# Side-chain swaps in a minibinder for an archaeal DUF3368 protein

The target is a DUF3368 domain-containing protein from a Candidatus Woesearchaeota archaeon, and the sequence may cover just one domain.

Target sequence: MIVNASPLIIFGKLNRIDILKNLYKKIEITNEVYREVVLKGVEQNLRDALVVKEHIDDKNINIFTLAPKFFDTASRIQLIYNIDIGEAETIALALQLNKKEIIIDEIAAREAAKAFGIKTIGSLRVLLIAYREGLIDKEEINNFINEMENSKYRFSTKVLLEFWDLLGKIKKK

The binder is a 64-residue miniprotein with four helices.

Starting binder: MKLSQEEIDKLYRKYQYKVYEYAKKKGYDLEAMYTNNEKYIEVAYELFKENGLEELFRKLYLGQ

Structure prediction before any mutation:
Amino acid sequence: MIVNASPLIIFGKLNRIDILKNLYKKIEITNEVYREVVLKGVEQNLRDALVVKEHIDDKNINIFTLAPKFFDTASRIQLIYNIDIGEAETIALALQLNKKEIIIDEIAAREAAKAFGIKTIGSLRVLLIAYREGLIDKEEINNFINEMENSKYRFSTKVLLEFWDLLGKIKKK
Amino acid sequence: MKLSQEEIDKLYRKYQYKVYEYAKKKGYDLEAMYTNNEKYIEVAYELFKENGLEELFRKLYLGQ
């Protein structure tokens, strides 16, 4: 499963990269996502960056470099859809590895991925799946959402209302 | 060396092309590089060292 920077940071801050491992077995990231999440974060002594680095060292997260022909693909995606280059490279890596689904949060990047026939899943949807599978409880989800609302990774009111509605419909665990 | 994060990102992009261009001239296996990130980094280090750019390599690839 290919994971973009925002979902990786979010699960790193939650200290629950294990959720991604348990649901998806292998996690793939670009060199750009590695640089953004790990190298910048370790330089700033960020705890979530150190957590992600440990999972890379343990081979739970694998780093891939784009082949040369996909550099131009990423640049065109970035320009056409007006998205971050890291997001464009994540979509380009999905094309390179012939992946049909990626974990990515930003709306314009999700629309770009869909235009290439790539299904997208956001961090909140991963949490719903994890809750259904008994990997996380409602108390931890509440603490997580509260933490993210006080950060630049906050979710829109519409997205959160849909999330809470779906979470309330899940029976168990 | 003091570079803004924007300058670092721009240099990273520029050198991505240069690393593969260098590998092609050397006759290295390009597929091994994009299927194995450690191999890519080894080739990148070789290029940067040849050009006296070891400090830039550390900033781009090691976060130092």

The target's site includes a charged helical face (Glu32, Arg35, Lys40, Glu43), a strand and loop running from Ile63 to Ala67, and a helical patch around Phe71, Asp72 and Glu89. All structures and binding effects here are model predictions, and experiments might disagree.

Every swap is in the binder, and each variant is built from and compared with the best design so far.

## Tyr20 to Phe, Asn37 to Gly

Problem: What follows from trimming these side chains in helices 1 and 3?

Solution: The pair is predicted to be neutral, so the starting design stays. Phe20 still packs against target Thr65, Pro68 and Phe71, but has no hydroxyl to bond to the target's Leu66 backbone. Gly37 trades asparagine's contacts for backbone hydrogen bonds with target Asn31 and Ile63, which may offset the losses.

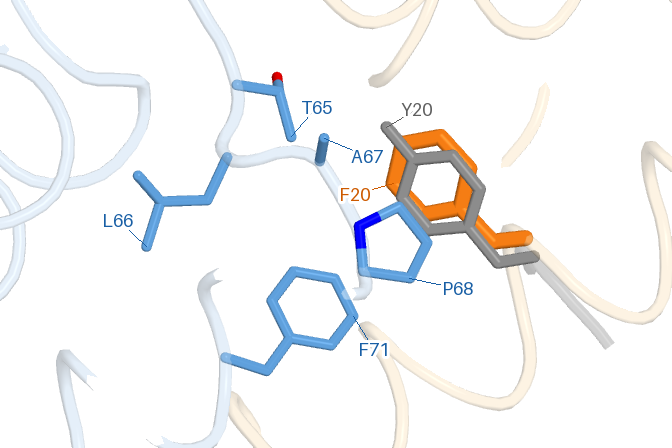
Tyr20 to Phe near target Thr65, Pro68 and Phe71, with the old side chain gray, the new one orange and target residues blue. Only one of the repeated predictions is pictured each time, with dashes for its possible hydrogen bonds; the text counts only contacts that most of the models share.

## Tyr40 to His, Leu60 to Gln

Problem: How do these polar replacements in helices 3 and 4 fare?

Solution: Predicted affinity is lower, and the model cannot place the variant reliably. Tyr40 had packed against target Thr65, which a smaller ring may cover less well. Leu60 had bonded to target Arg35 through its backbone, so any cost of glutamine may be indirect.

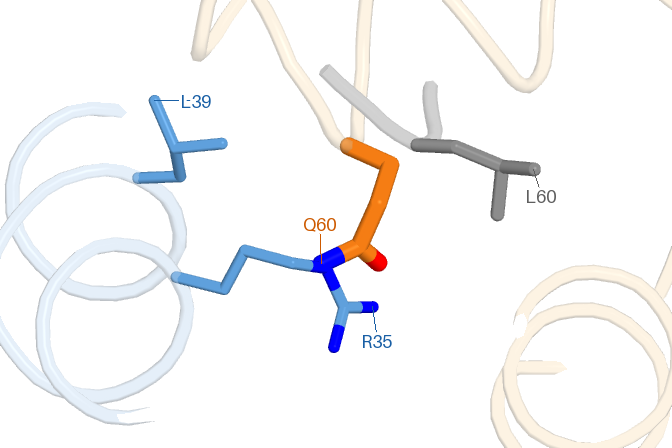
Leu60 to Gln near target Arg35 and Leu39, overlaid on the earlier design's pose.

## Tyr12 to Asn, Tyr17 to Trp

Problem: What happens when one helix 1 tyrosine shrinks and another grows?

Solution: The variant is less likely to bind, by the model, and its position is uncertain. Asparagine lacks the ring that Tyr12 lays against target Arg35. Tryptophan could still meet target Phe71, but lacks the hydroxyl suited to Tyr17's hydrogen bond with target Asp72. Either loss could matter.

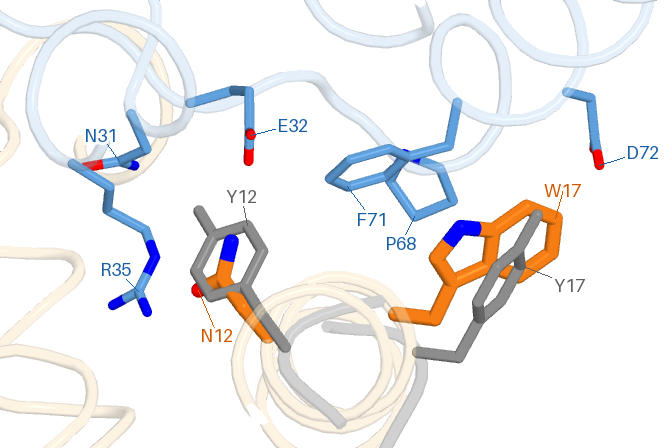
Tyr12 to Asn and Tyr17 to Trp near target Arg35, Phe71 and Asp72.

## Arg13 to Leu, Tyr34 to Trp, Tyr40 to Arg, Gly63 to Ala

Problem: What is the effect of these swaps across helices 1 to 3 and the tail?

Solution: They are predicted to be deleterious, with no dependable pose. Leucine cannot form Arg13's salt bridges to target Glu32 and Glu89, a plausible cost. The tyrosines resting on target Ala67 and Thr65 also change, while Gly63 had made little contact.

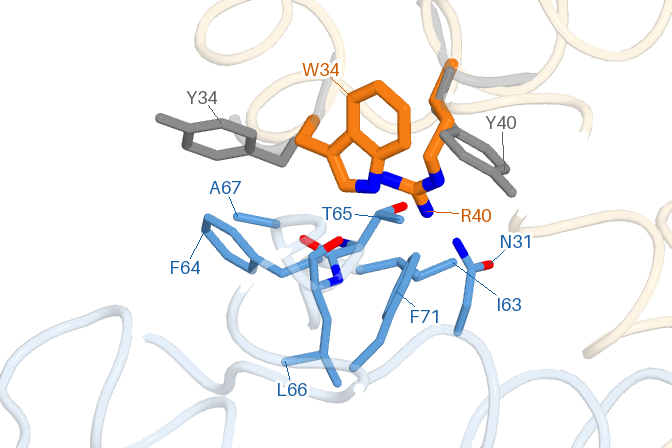
Tyr34 to Trp and Tyr40 to Arg near target Thr65 and Ala67, overlaid on the earlier design's pose.

## Ile8 to Leu, Asp9 to Glu, Arg13 to Lys, Asn37 to Leu

Problem: How does the model rate three conservative helix 1 swaps plus a leucine in helix 3?

Solution: Predicted affinity is lower, and no clear binding arrangement emerges. Leucine cannot reproduce Asn37's hydrogen bonds to target Asn31 and Thr65. Glu9 and Lys13 keep their charges but differ in reach and shape, which might disturb the salt bridges to target Arg35, Glu32 and Glu89.

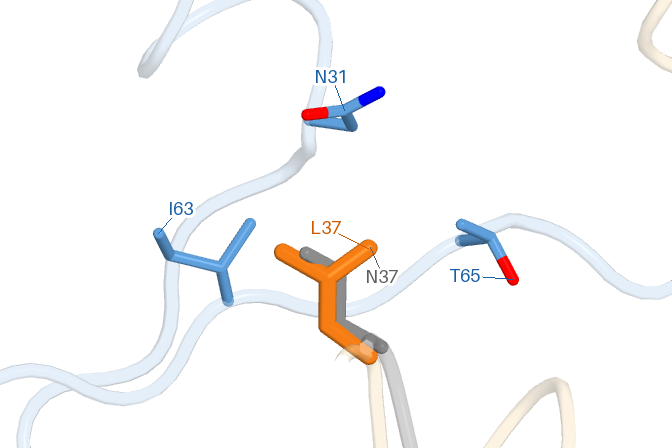
Asn37 to Leu near target Asn31, Ile63 and Thr65.

## Gln5 to Tyr, Asn37 to Tyr

Problem: What comes of placing tyrosines in helices 1 and 3?

Solution: Predicted affinity is much higher, making this the best design so far. Tyr37 gives up asparagine's hydrogen bonds and packs against target Asn31, Tyr34, Ile63 and Thr65, suggesting that this surface suits a broad ring. Tyr5 keeps glutamine's contact with target Lys40 and adds hydrogen bonds to target Glu43 and Gln44. Both may contribute.

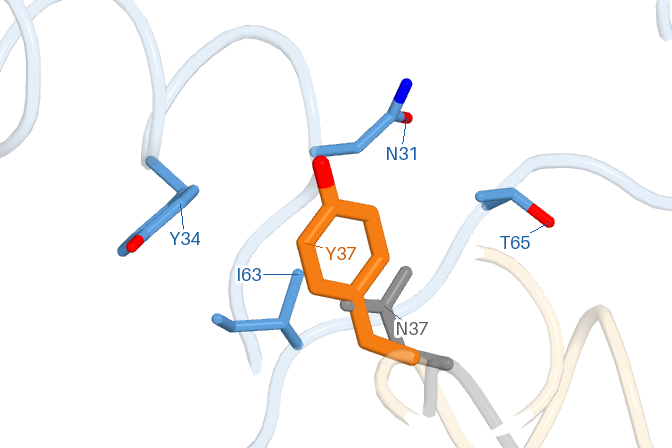
Asn37 to Tyr near target Asn31, Tyr34, Ile63 and Thr65.

## Tyr5 to His, Asp9 to Asn, Gln16 to Tyr, Leu30 to Phe

Problem: Where do these swaps in helices 1 and 2 leave the design?

Solution: It is less likely to bind, by the model. His5 loses the bonds to target Glu43 and Gln44. Uncharged Asn9 replaces salt bridges to target Arg35 and Lys40 with a hydrogen bond to Arg35. Tyr16 leaves target Asn31 for the Leu66 backbone and Phe71, apparently without compensating, and position 30 stays peripheral.

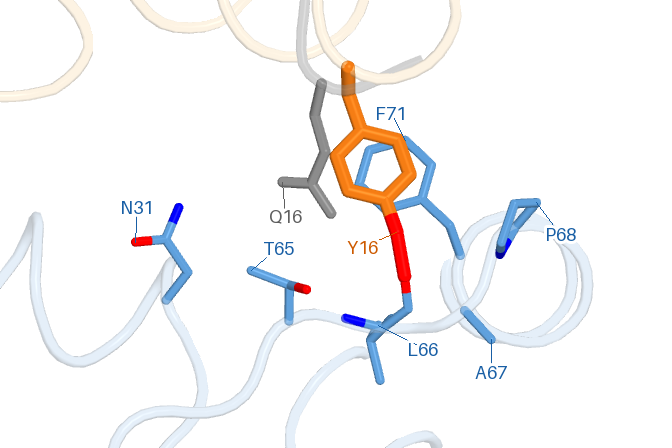
Gln16 to Tyr near target Asn31, Leu66 and Phe71.

## Tyr34 to Gln, Glu38 to Asp

Problem: What do these smaller side chains in helices 2 and 3 do?

Solution: They are predicted to be beneficial, and both are carried forward. Gln34 packs less against target Thr65 but retains its backbone bond there and its contact with target Ala67. Asp38 loses the salt bridge to target Lys59. The gain may come from elsewhere, since binder Arg13 and Gln16 now meet target Phe71, and the binder's Met33 backbone bonds to target Thr65.

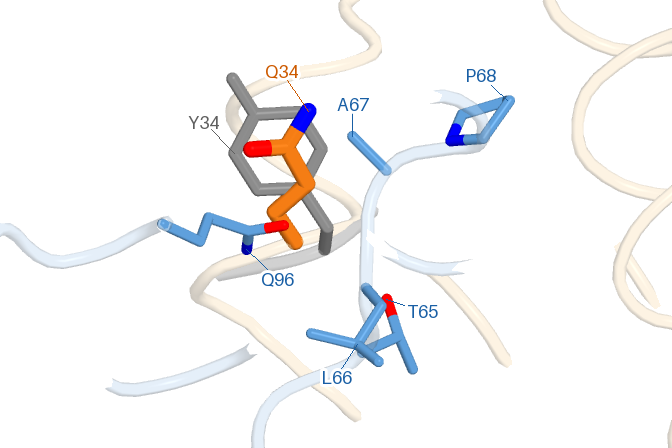
Tyr34 to Gln near target Thr65, Ala67 and Gln96.

## Tyr5 to Arg, Met33 to Ser, Gln34 to Asn, Tyr40 to His

Problem: How does an arginine in helix 1 fare alongside shorter residues in helices 2 and 3?

Solution: Predicted affinity is much lower. Ser33 and Asn34 both lose their backbone bonds to target Thr65, so helix 2 may have slipped from the loop. His40 still packs against that threonine. Arg5 forms a salt bridge with target Glu43, though it lies near the positive Lys40.

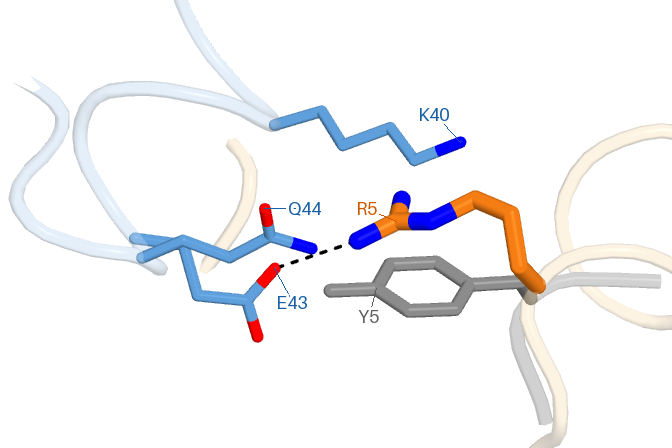
Tyr5 to Arg near target Lys40, Glu43 and Gln44.

## Tyr5 to Arg, Gln16 to His, Ala32 to Leu, Thr35 to Lys

Problem: What happens when that arginine comes with different partners in helices 1 and 2?

Solution: The variant is more likely to bind, by the model, and becomes the best design so far. His16 keeps contact with target Phe71 and moves its hydrogen bond from target Asn31 to the Leu66 backbone, possibly securing the loop. Lys35 packs against target Phe64, as threonine did, and Leu32 has no lasting target contact. Arg5 loses the bond to target Glu43 and sits near Lys40, so its contacts do not explain the gain.

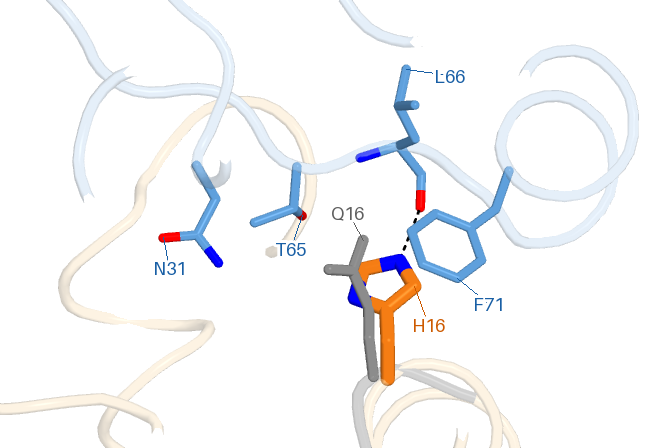
Gln16 to His near target Asn31, Leu66 and Phe71.

## Ile8 to Asp, Arg13 to Tyr, Met33 to Ser, Tyr61 to Phe

Problem: What is the result of these swaps in helices 1, 2 and 4?

Solution: They are predicted to be strongly deleterious, although Asp8 gains a salt bridge to target Arg35. Tyr13 reduces arginine's salt bridge with target Glu89 to a hydrogen bond and loses target Ser75 and Ile85. With Ser33, both backbone bonds from helix 2 to target Thr65 vanish again, hinting that methionine helps position the helix. Phe61 remains marginal.

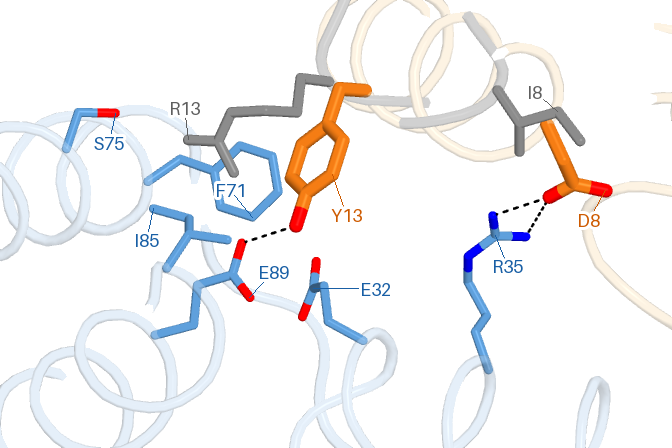
Arg13 to Tyr and Ile8 to Asp near target Arg35, Ser75, Ile85 and Glu89.

## Tyr37 to Phe, Leu62 to Ala

Problem: What follows from removing a hydroxyl in helix 3 and shortening a leucine in helix 4?

Solution: Predicted affinity is about the same, and the best design so far stands. Phe37 packs against the same target residues as tyrosine, suggesting that the ring matters more than the hydroxyl. Position 62 only grazes target Leu39 either way.

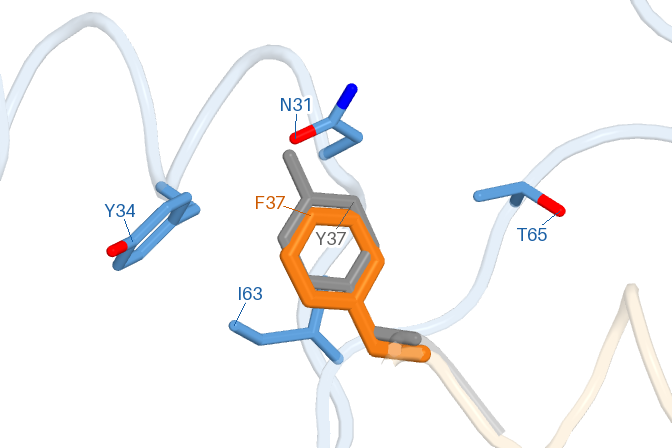
Tyr37 to Phe near target Asn31, Tyr34, Ile63 and Thr65.

## Ile8 to Leu, Tyr17 to Trp, Tyr40 to Arg, Tyr61 to His

Problem: How does the design respond to these swaps in helices 1, 3 and 4?

Solution: It is far less likely to bind, by the model, which finds no trustworthy placement. Ile8 and Tyr61 had hardly engaged the target. The likelier causes are the loss of Tyr17, fitted against target Phe71 and Asp72, and of Tyr40 against target Thr65.

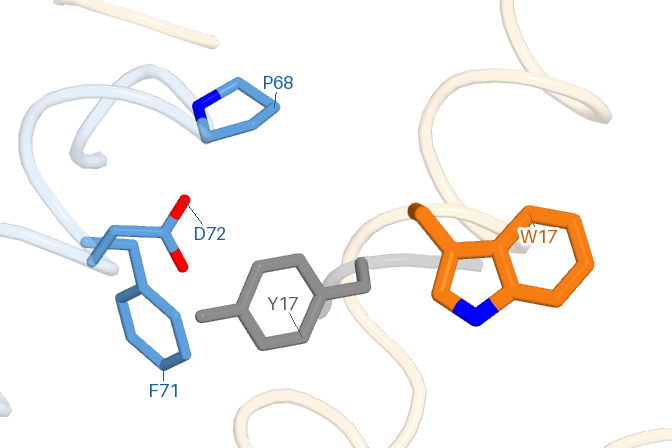
Tyr17 to Trp near target Pro68, Phe71 and Asp72, overlaid on the earlier design's pose.

## Gln34 to Phe, Tyr37 to Leu

Problem: What do these hydrophobic replacements in helices 2 and 3 bring?

Solution: Predicted affinity is lower. Phe34 keeps the backbone bond to target Thr65, but loses Ala67 and the hydrogen bond that Gln34 now makes to target Gln96. Leu37 still meets target Asn31, Tyr34 and Ile63 but misses Thr65, perhaps because it is smaller than a ring.

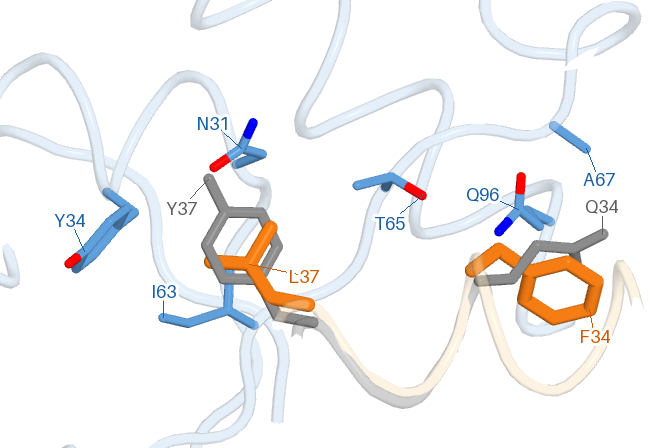
Tyr37 to Leu and Gln34 to Phe near target Ile63, Thr65, Ala67 and Gln96.

## Tyr17 to Ala, Gly63 to Tyr

Problem: What happens when helix 1 loses a tyrosine and the tail gains one?

Solution: The exchange is predicted to be deleterious. Unlike glycine, Tyr63 bonds to target Arg35 and packs against Arg35, Leu39 and Lys40. Ala17, however, reaches neither target Phe71 nor Asp72, and that loss seems to outweigh the new contacts.

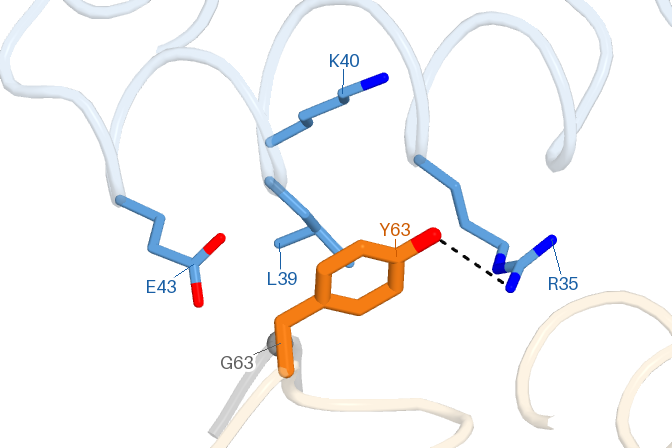
Gly63 to Tyr near target Arg35, Leu39, Lys40 and Glu43.

## Arg5 to Gln, Tyr61 to Ala

Problem: How do these swaps near the binder's two ends fare?

Solution: The variant is less likely to bind, by the model. Gln5 removes the like-charge approach to target Lys40, and position 61 only brushes target Leu39 before and after. These contacts do not account for the decline, though Tyr61 might support the binder's own fold.

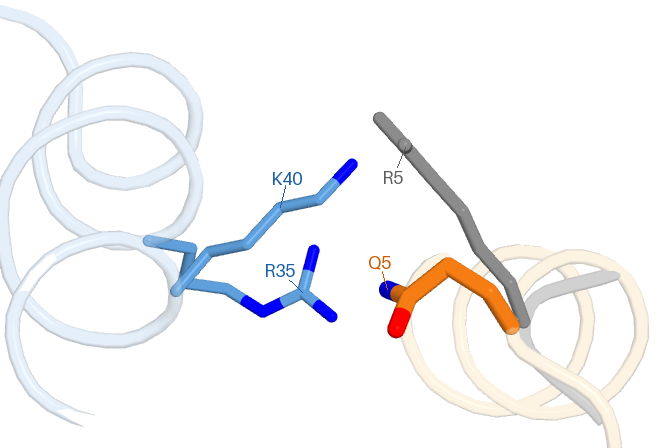
Arg5 to Gln near target Arg35 and Lys40.

## Arg5 to Asp, His16 to Met, Tyr17 to Asn, Gln34 to Phe

Problem: What is the combined effect of these swaps in helices 1 and 2?

Solution: Predicted affinity is much lower. Asp5 forms no salt bridge with target Lys40 despite its opposite charge. Met16 packs against target Thr65 and Phe71 but loses the Leu66 backbone bond. Asn17 loses target Asp72 and scarcely reaches Phe71, while Phe34 gains target Pro68 but drops the bond to Gln96. The missing hydrogen bonds and Tyr17 ring probably add up.

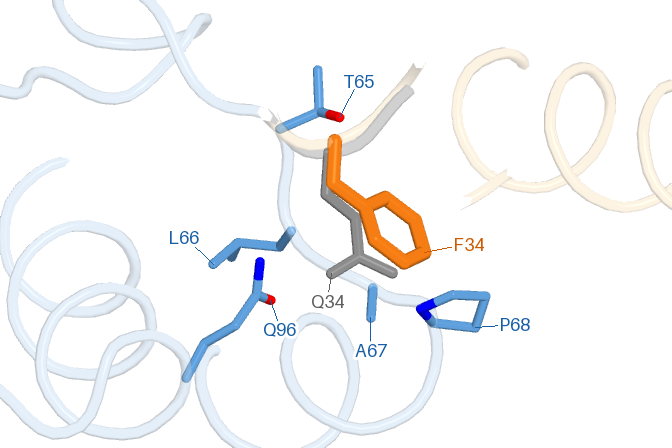
Gln34 to Phe near target Thr65, Ala67, Pro68 and Gln96.

## The final design

The best design overall carries Gln5 to Arg, Gln16 to His, Ala32 to Leu, Tyr34 to Gln, Thr35 to Lys, Asn37 to Tyr and Glu38 to Asp. Its predicted affinity is much higher than the starting binder's, and the model is confident in its interface.

Final binder: MKLSREEIDKLYRKYHYKVYEYAKKKGYDLELMQKNYDKYIEVAYELFKENGLEELFRKLYLGQ

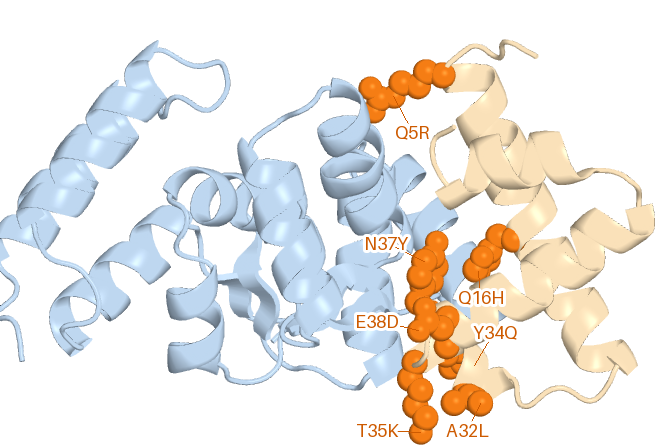
The final complex, with the target pale blue, the binder pale orange and side chains that differ from the start shown as orange spheres.

## What this target wants

Because the swaps come in groups, preferences at single positions are inferences. Along the target's strand and loop, the predictions favor Tyr or Phe at binder position 37, with binder Tyr20 and Tyr40 beside target Thr65. They also favor binder Met33 and Gln34, whose backbones bond to that threonine.

Around target Phe71, they favor binder side chains that both pack and make a polar contact: Arg13 to target Glu89, His16 to the Leu66 backbone and Tyr17 to Asp72. Binder Asp9 and Tyr12 supply a negative charge and a ring for target Arg35.

The predictions argue against replacing binder Arg13, Tyr17 or Tyr40, shortening Met33 to serine, or putting phenylalanine at 34 or leucine at 37, since every such variant fares worse. Added contacts at binder positions 8 and 63 do not rescue variants that give up central ones.